The binder covers a surface of the target, an SRPBCC family protein from Sulfolobaceae, where loops rich in phenylalanine, isoleucine and proline lie beside a helix and several polar strand residues. The binder itself is a 71-residue minibinder with three helices.

Target sequence: MIEFRVSREIKNPEAVWKVASDVVSIPKYWKGISRLDVQKVGDHYEGKVRFAFPSTSYVRIFVDDDNKIMKIEFTKGIIKGFNEVGVKESEIYSFWKVSESIILKPFEKRNFEHFKLGAEHALERIIESVNV

Starting binder sequence: NDEDEELSPEEVRDLYETIRELLRESKNPKFKRLLRRAVAENPKSSPRKLFNAVAKVVGRFLAEFYYRALQ

A model of the two together, with the target as the first chain:
Amino acid sequence: MIEFRVSREIKNPEAVWKVASDVVSIPKYWKGISRLDVQKVGDHYEGKVRFAFPSTSYVRIFVDDDNKIMKIEFTKGIIKGFNEVGVKESEIYSFWKVSESIILKPFEKRNFEHFKLGAEHALERIIESVNV
Amino acid sequence: NDEDEELSPEEVRDLYETIRELLRESKNPKFKRLLRRAVAENPKSSPRKLFNAVAKVVGRFLAEFYYRALQ
Repeated sequence: MIEFRVSREIKNPEAVWKVASDVVSIPKYWKGISRLDVQKVGDHYEGKVRFAFPSTSYVRIFVDDDNKIMKIEFTKGIIKGFNEVGVKESEIYSFWKVSESIILKPFEKRNFEHFKLGAEHALERIIESVNV
Repeated sequence: NDEDEELSPEEVRDLYETIRELLRESKNPKFKRLLRRAVAENPKSSPRKLFNAVAKVVGRFLAEFYYRALQ
């Protein structure tokens, strides 16, 4: 099980949320995602995500504008669980809780480090996009 | 020794699903060839042996995968 939370300070939560919640732009900030193919289905998105690691996962994406929380659920594939991105008054955070296929278990510590670094870079890229 | 433990039925299913996914999704022909060889050389009656062989192939290419994933 890989579980962690990363965060960064922000000054403009409304502008940050607008960038962070743009589902089409997710691969722009989350470089571990090479392709995102989703469609709106009722009150959420469903589809597939392709990782740079050679795998595809089925995903559901929920955007809660009132609370400024976006949840990406990984429902099938090598990684299962969720990522939550939330925007508060002075903070953006990314919380990950995922299990990996058994074949990746011997590499779990290394995978944890790579997921955490990737999440930190994604938050930084979101913030930088606002400050242009 | 976790390396020698028998896999549960759920872990065996996960292993085979993962192998199929890797073969379908990888665009690295050397990785796919080595992975197919590991499958062909390891009988279904020995899932731990298959796991060890596949994990060795995955581990060999892992740095390449992470480099692309985290750039």

At the start, the binder's first helix runs from the target's Ile102 toward its Arg50 and Thr56. The third helix crosses the target's Ile103, Phe107 and Phe53 and ends near its His114. All structures and changes in binding described here are computed, and none is measured. Each mutant is made from, and compared with, the reference, meaning the best design so far. Replacements always refer to the binder.

The first mutant is E25I+R68W, and its predicted effect is negative. Binder Glu25 forms a salt bridge with the target's Arg50 and a side-chain hydrogen bond to its Thr56. Isoleucine can make neither, although it rests against Thr56 and bonds to it through the backbone. Trp68 adds contact with target Ala52. The lost charge pairing may outweigh the new packing, but the two replacements are not separated.

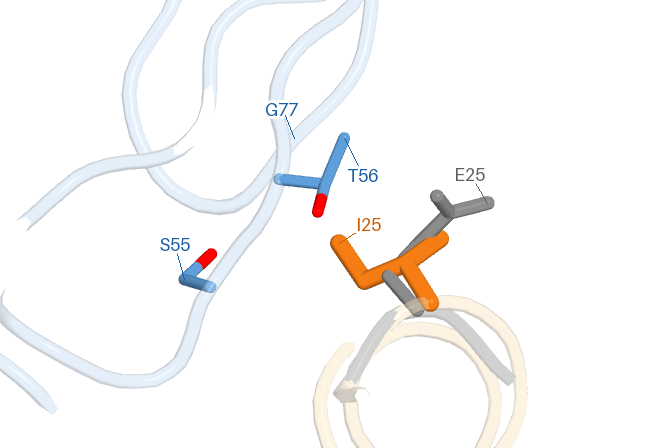
E25I with the old binder laid onto the new pose, showing the old side chain in gray, the new one in orange, and target Ser55, Thr56 and Gly77 in blue. Here and below, any dashes link polar atoms that lie close in one sampled model; the description keeps to bonds found in a majority of the models.

For R68L+A69M, the predicted effect is neutral. Arg68 has no steady partner in the reference, and leucine only grazes target Ala52. Met69 lies against target Gly32, where alanine makes a backbone hydrogen bond. This looks like an even exchange, and the starting design remains the reference.

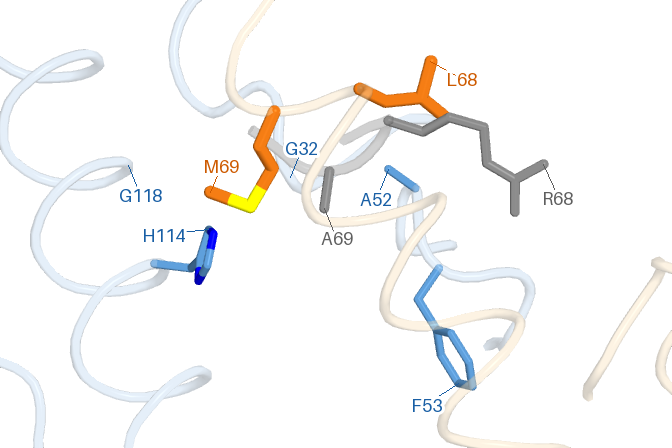
R68L+A69M beside target Gly32, Ala52, Phe53, His114 and Gly118.

K27R+N28S has a positive predicted effect. Both positions sit in the loop after the first helix. Arg27, like the lysine, is close to the positive charge of target Arg50, but it also packs against that side chain, as the flat ends of arginines can. Ser28 meets target Pro54, whereas the asparagine has no steady contact. Nearby, binder Glu25 gains a salt bridge with target Lys48. The loop may simply be better seated, and both replacements enter the reference.

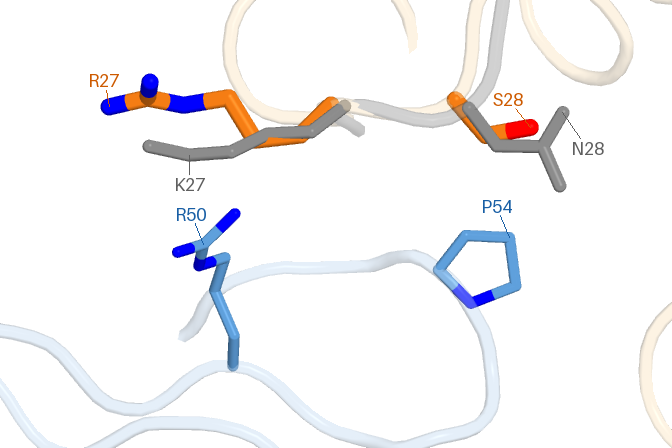
K27R+N28S near target Arg50 and Pro54, with the old binder laid onto the new pose.

With E21D+S28D+F61I+R68E, the predicted effect is strongly negative. In the current reference, Arg68 lies against the target's Lys31 and Ala52 and bonds to the backbone of that lysine, and glutamate gives all of this up. Ile61 still meets target Phe53 and Pro54, though without a ring. Asp28 stays on target Pro54, and Asp21 has no steady partner. Binder Phe65 also loses target Gly32 and Phe115, which suggests that the end of the third helix loosens.

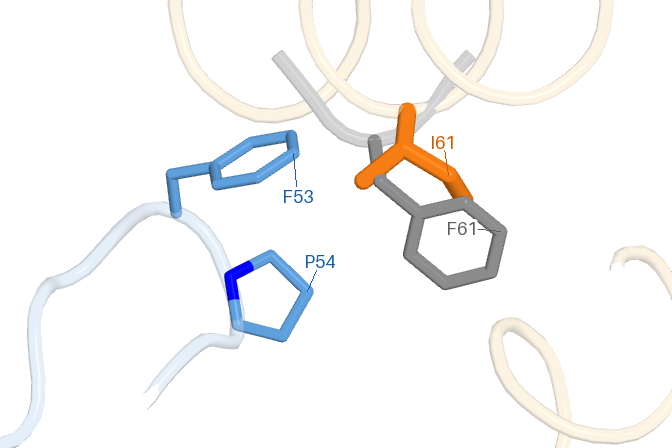
F61I beside target Phe53 and Pro54.

The predicted effect of R27E+F51Y is negative. Glutamate might seem a natural partner for target Arg50, yet Glu27 hardly reaches it, and binder Glu25 loses its salt bridge to target Lys48 and its backbone bond to target Thr56. Tyr51 keeps the packing of phenylalanine and adds a hydrogen bond to the backbone of target Ile102. The losses cluster around the binder's loop, making R27E the likelier cause. Neither replacement is kept.

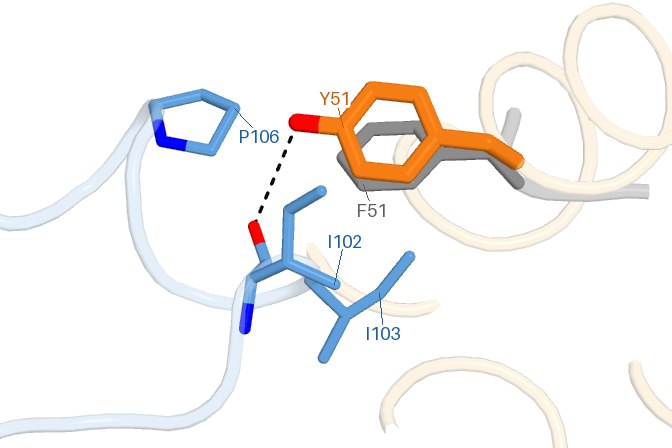
F51Y beside target Ile102, Ile103 and Pro106.

R68K+A69T gives a positive predicted effect. Lys68 stays against target Lys31 and Ala52, without the arginine's hydrogen bond. Thr69 retains the contacts of alanine with the target's His114 and His121, adds a hydrogen bond to His114, and reaches target Trp30 and Gly118. With both a hydroxyl and a methyl group, threonine plausibly suits this partly polar patch. Binder Tyr66 and Leu70 also gain contacts with His114, and the mutant becomes the reference.

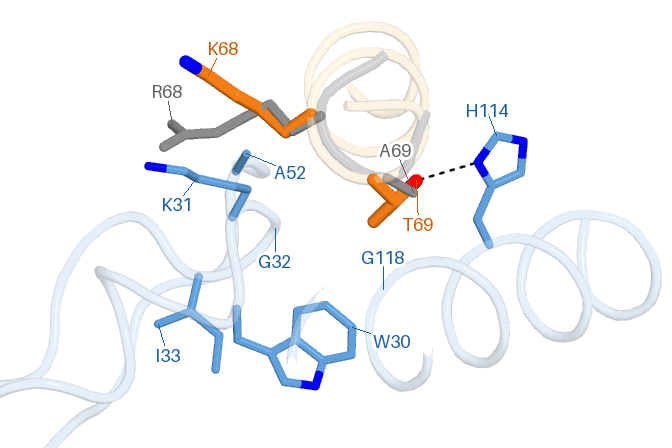
R68K+A69T among target Trp30, Lys31, Ala52, His114 and Gly118.

For D14E+E21D+F51Y+A55L, the predicted effect is positive. Ala55 scarcely reaches the target, while the longer leucine packs against its Ile103 and Pro106. Tyr51 gives up those same residues but stays on target Ile102 and bonds to its backbone. Glu14 keeps the contacts of aspartate with Ile102, and position 21 remains marginal. Leu55 and Tyr51 may complement each other on this hydrophobic loop, although neither is isolated. All four replacements are carried forward.

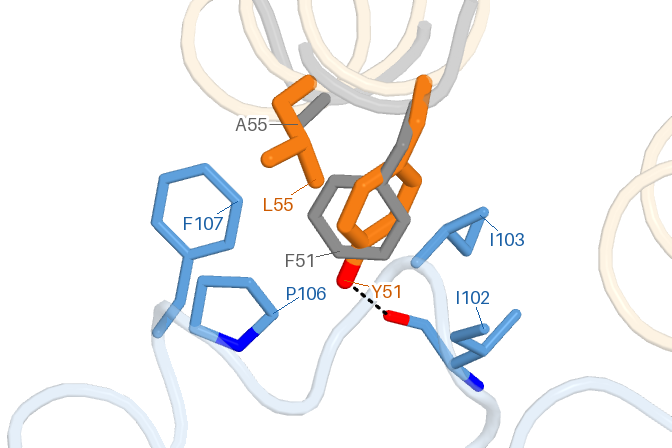
F51Y+A55L beside target Ile102, Ile103, Pro106 and Phe107.

Y66N+K68Q has a large negative predicted effect. Tyr66 stretches along the target helix over Arg110, Asn111 and His114, with hydrogen bonds to Asn111 and, through its backbone, to His114. The short asparagine keeps only the packing against His114. Gln68 lets go of target Lys31 and Ala52. The end of the binder thus loses contact with helix and loops together, which probably explains the size of the effect.

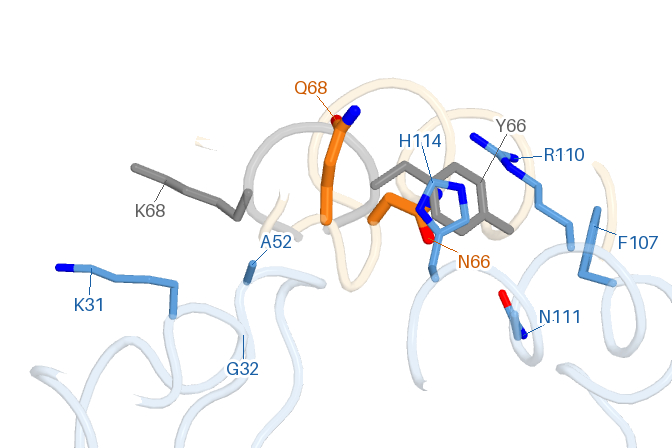
Y66N+K68Q near target Lys31, Ala52, Arg110, Asn111 and His114.

With Y51F+V58N, the predicted effect is negative. Phe51 lacks the hydroxyl that bonds to the backbone of target Ile102. Asn58 keeps the valine's neighbours, target Phe53, Ile103 and Phe107, and even bonds to the backbone of Ile103. An amide among such nonpolar side chains must shed water, however, and the new bond may not repay that cost. Either replacement could be responsible.

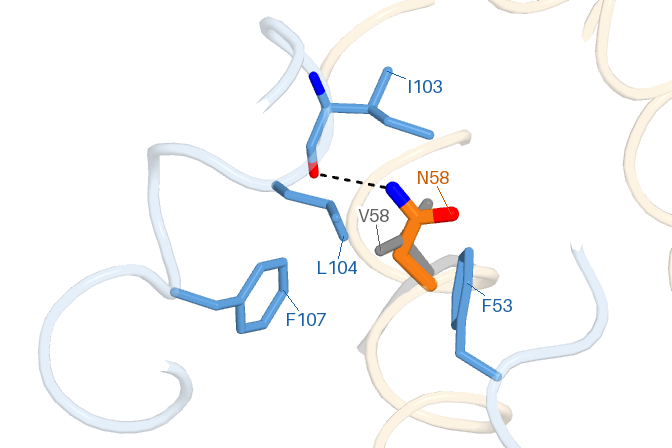
V58N among target Phe53, Ile103, Leu104 and Phe107.

The mutant E25S+G59S+F65I+T69H is negative in its predicted effect. Ser25 loses the salt bridge to target Lys48 and the hydrogen bond to target Tyr58. Ile65 holds the target's Ala52 and Phe53 but falls short of Gly32 and Phe115, which the phenylalanine reaches. His69 touches target His114 without the threonine's hydrogen bonds. Ser59 gains contact with target Phe107, apparently too little to offset these scattered losses.

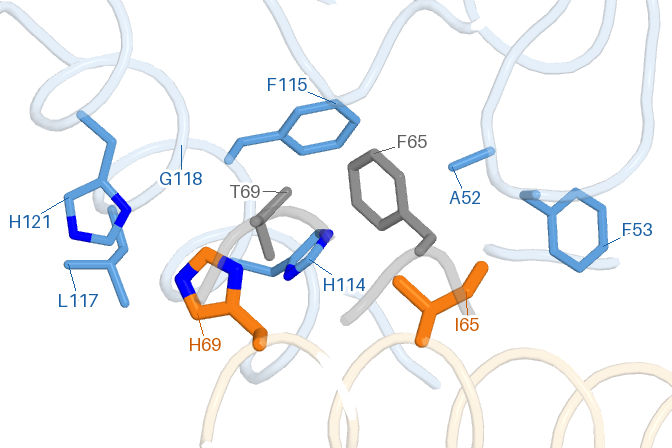
F65I+T69H near target Ala52, Phe53, His114, Phe115, Gly118 and His121.

E6P+K44G leaves predicted binding essentially unchanged. Both positions lie in binder loops and have no steady contact with the target before or after. Binder Leu22 picks up a contact with target Ser55, with no evident benefit, and the reference stands.

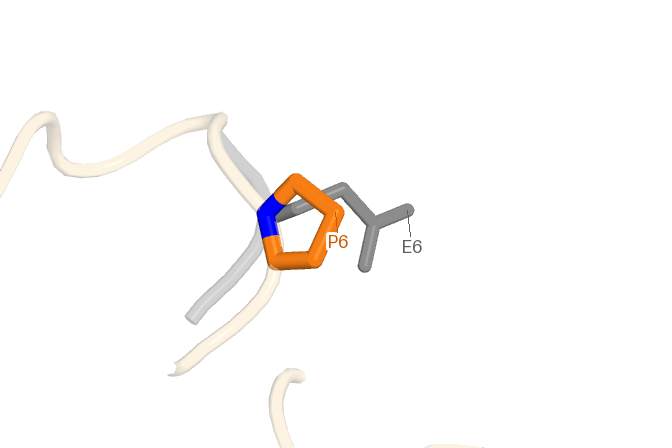
E6P, with no target residue close enough to be drawn.

For Y51R+F65L+Y66F+T69A, the predicted effect is strongly negative. Arg51 loses target Ile102, Leu65 only brushes target Ala52 and Pro54, and Ala69 no longer holds the target helix. Phe66 also leaves that helix and settles on the target's Gly32, Ala52, Phe53 and Phe115, the site that binder Phe65 fills in the reference. This change of partners suggests that the binder's third helix has shifted.

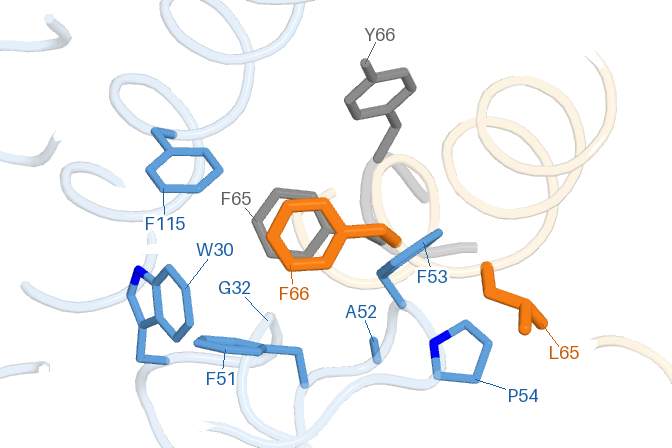
F65L+Y66F near target Trp30, Gly32, Ala52, Phe53 and Phe115, with the old binder laid onto the new pose.

The predicted effect of Y16R+T18V is neutral. Position 16 makes no steady target contact with either side chain. Valine has nearly the shape of threonine and rests on target Ile103 as it does, so the hydroxyl seems dispensable here. Binder Glu64 gains target Ala52 while binder Val54 loses Ile103, and the mutant is not carried forward.

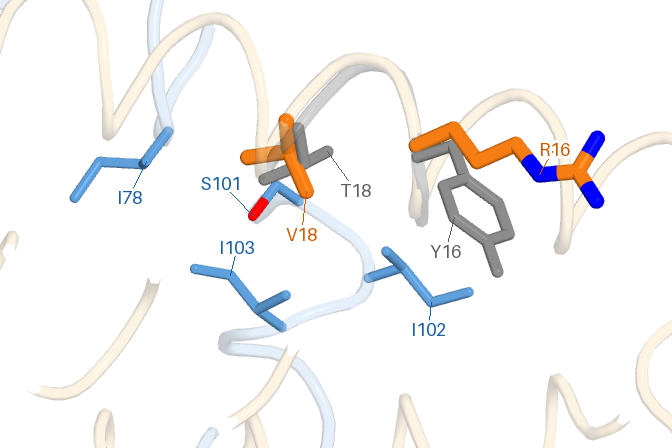
Y16R+T18V with target Ile78, Ser101, Ile102 and Ile103.

L15G+R27H+F31W+F65Y produces a large negative predicted effect. Tyr65 gains a hydrogen bond to target His114 but leaves target Gly32 and Phe115. His27 bonds to target Arg50, and Trp31 stays on target Phe53 and Pro54. Elsewhere, binder Glu14 and Glu25 lose hydrogen bonds to target Ile102 and Tyr58, respectively. The contacts do not single out a cause. Position 15 hardly meets the target, but glycine there could destabilize the first helix.

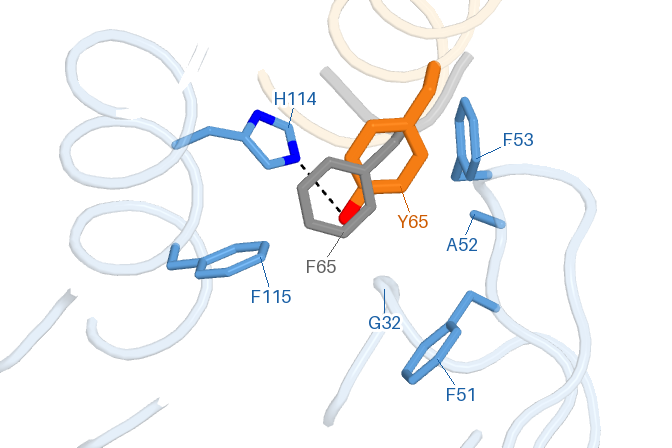
F65Y among target Gly32, Ala52, Phe53, His114 and Phe115.

S26V+L70Q has a negative predicted effect. Ser26 bonds to the backbone of target Pro54, and valine, which has no hydroxyl, merely skims that spot. Leu70 lies against target His114, whereas glutamine makes only glancing contact there. Each replacement seems to remove the chemistry its site uses, polar in the loop and nonpolar at the end of the helix.

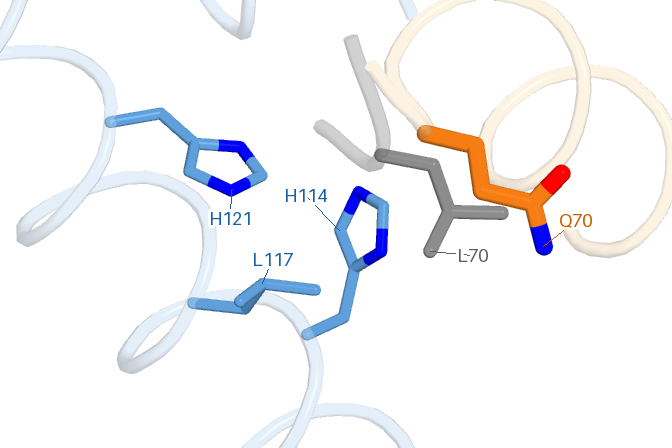
L70Q beside target His114, Leu117 and His121.

With L22Y+Y51I+V58L+Y66H, the predicted effect is strongly negative. The binder cannot be placed reliably on the target, so there are no new contacts to interpret. The mutant removes the tyrosines that bond to target Ile102 and Asn111, and enlarges two side chains near target Ile103. Lost anchoring and crowding are both possible, but remain conjecture.

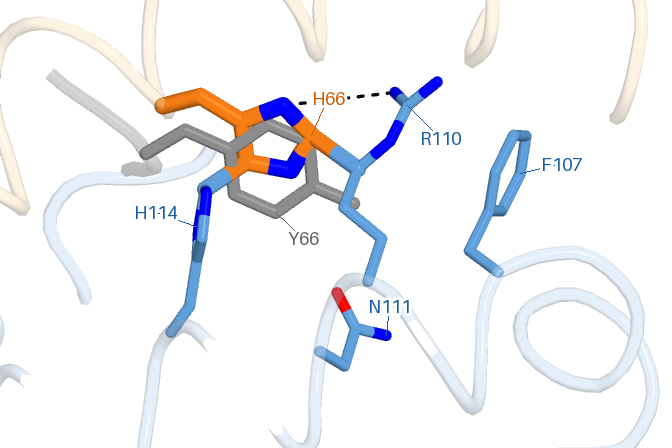
Y66H with target Phe107, Arg110, Asn111 and His114.

E5R+T18V comes out neutral in predicted effect. The charge reversal falls in the binder's opening loop, where neither side chain has a steady partner on the target. Val18 again takes over the threonine's contact with target Ile103, supporting the idea that either small branched residue serves. The reference is unchanged.

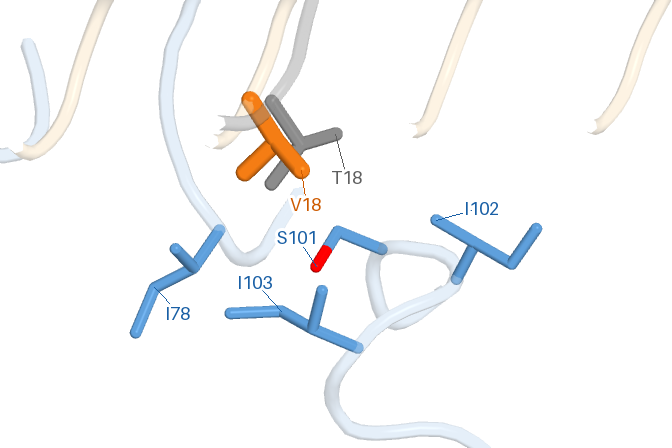
T18V near target Ile78, Ser101, Ile102 and Ile103.

For E14D+S28N+Y51F+K68R, the predicted effect is negative. All four replacements restore starting residues. Phe51 loses the hydrogen bond to the backbone of target Ile102, while Asn28 and Arg68 keep the existing partners of their positions. Binder Asp14 and Thr18 actually gain hydrogen bonds to target Ser101. The missing tyrosine hydroxyl may matter, but the contacts do not clearly explain this result.

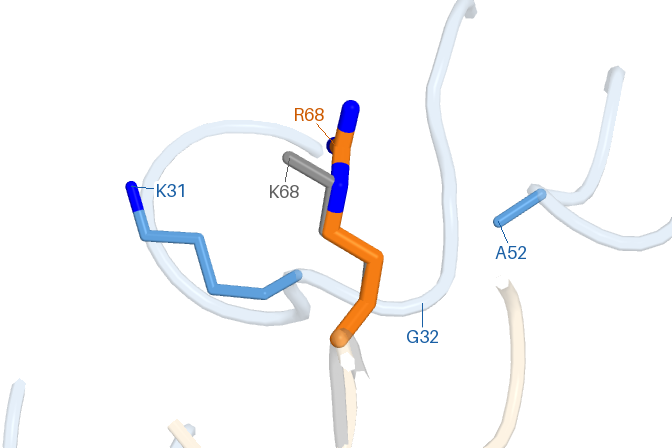
K68R beside target Lys31, Gly32 and Ala52.

The predicted effect of E14Y+Y51D+V58W+L70H is strongly negative. No dependable model of the complex emerges, so only the old contacts offer clues. Val58 sits among target Phe53, Ile103 and Phe107, where tryptophan may be too bulky. Asp51 puts a charge where a ring lies on target Ile102. Glu14 and Leu70, which hold target Ile102 and His114 respectively, are removed as well.

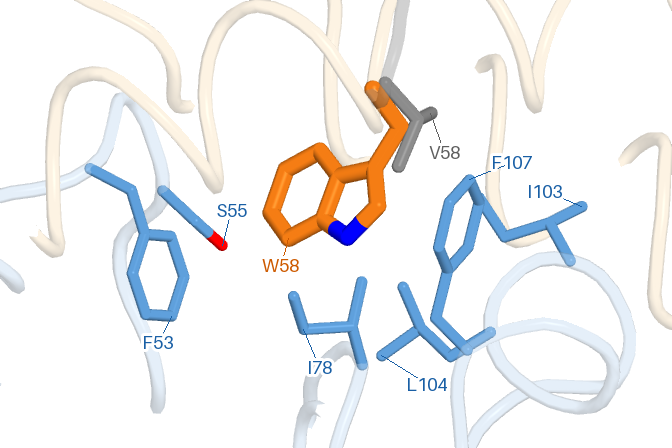
V58W with target Phe53, Ile78, Ile103, Leu104 and Phe107.

The best design overall is the reference established by the seventh mutant, which carries D14E+E21D+K27R+N28S+F51Y+A55L+R68K+A69T. Relative to the start, the predicted effect is strongly positive, and the interface is modelled with confidence.

Final binder sequence: NDEDEELSPEEVRELYETIRDLLRESRSPKFKRLLRRAVAENPKSSPRKLYNAVLKVVGRFLAEFYYKTLQ

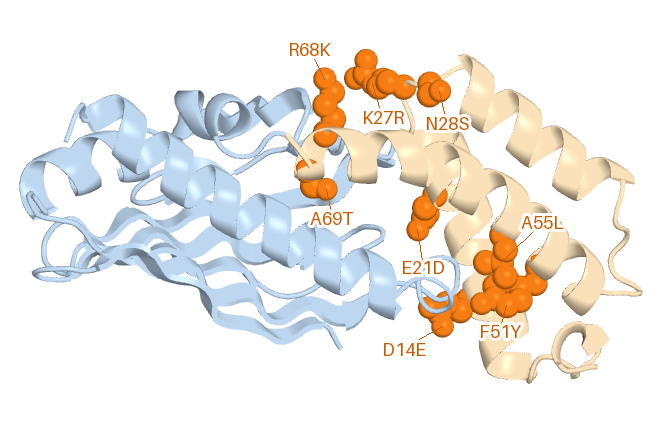
The whole final complex, with the target in pale blue, the binder in pale orange, and side chains that differ from the start as orange spheres.

Against this target, the predictions favor a helix that lays a fitted hydrophobic face over the target's Phe53, Ile103, Pro106 and Phe107. Binder Leu55, Val58, Phe61, Leu62 and Phe65 form that face, with a compact side chain at 58 and a plain aromatic ring at 65. Around it, they favor binder residues that both pack and form hydrogen bonds: Tyr51 and Glu14 at the backbone of target Ile102, Tyr66 at target Asn111, and Thr69 at target His114, flanked by binder Lys68 and Leu70. On the strand side, the preferred arrangement has binder Glu25 paired with target Lys48, Arg27 against target Arg50, and serines at 26 and 28 beside target Pro54.

The predictions disfavor designs that remove the acid at binder position 25, put polar or bulky residues at 58, place a charge at 51, or give up Phe65 or Tyr66. Because the replacements come in groups, these preferences for individual positions are inferences. Changes at binder positions 5, 6, 16 and 44, or valine at 18, make little predicted difference. An added hydrogen bond or an opposite charge does not by itself ensure better predicted binding, and is most promising when the packing around it is preserved.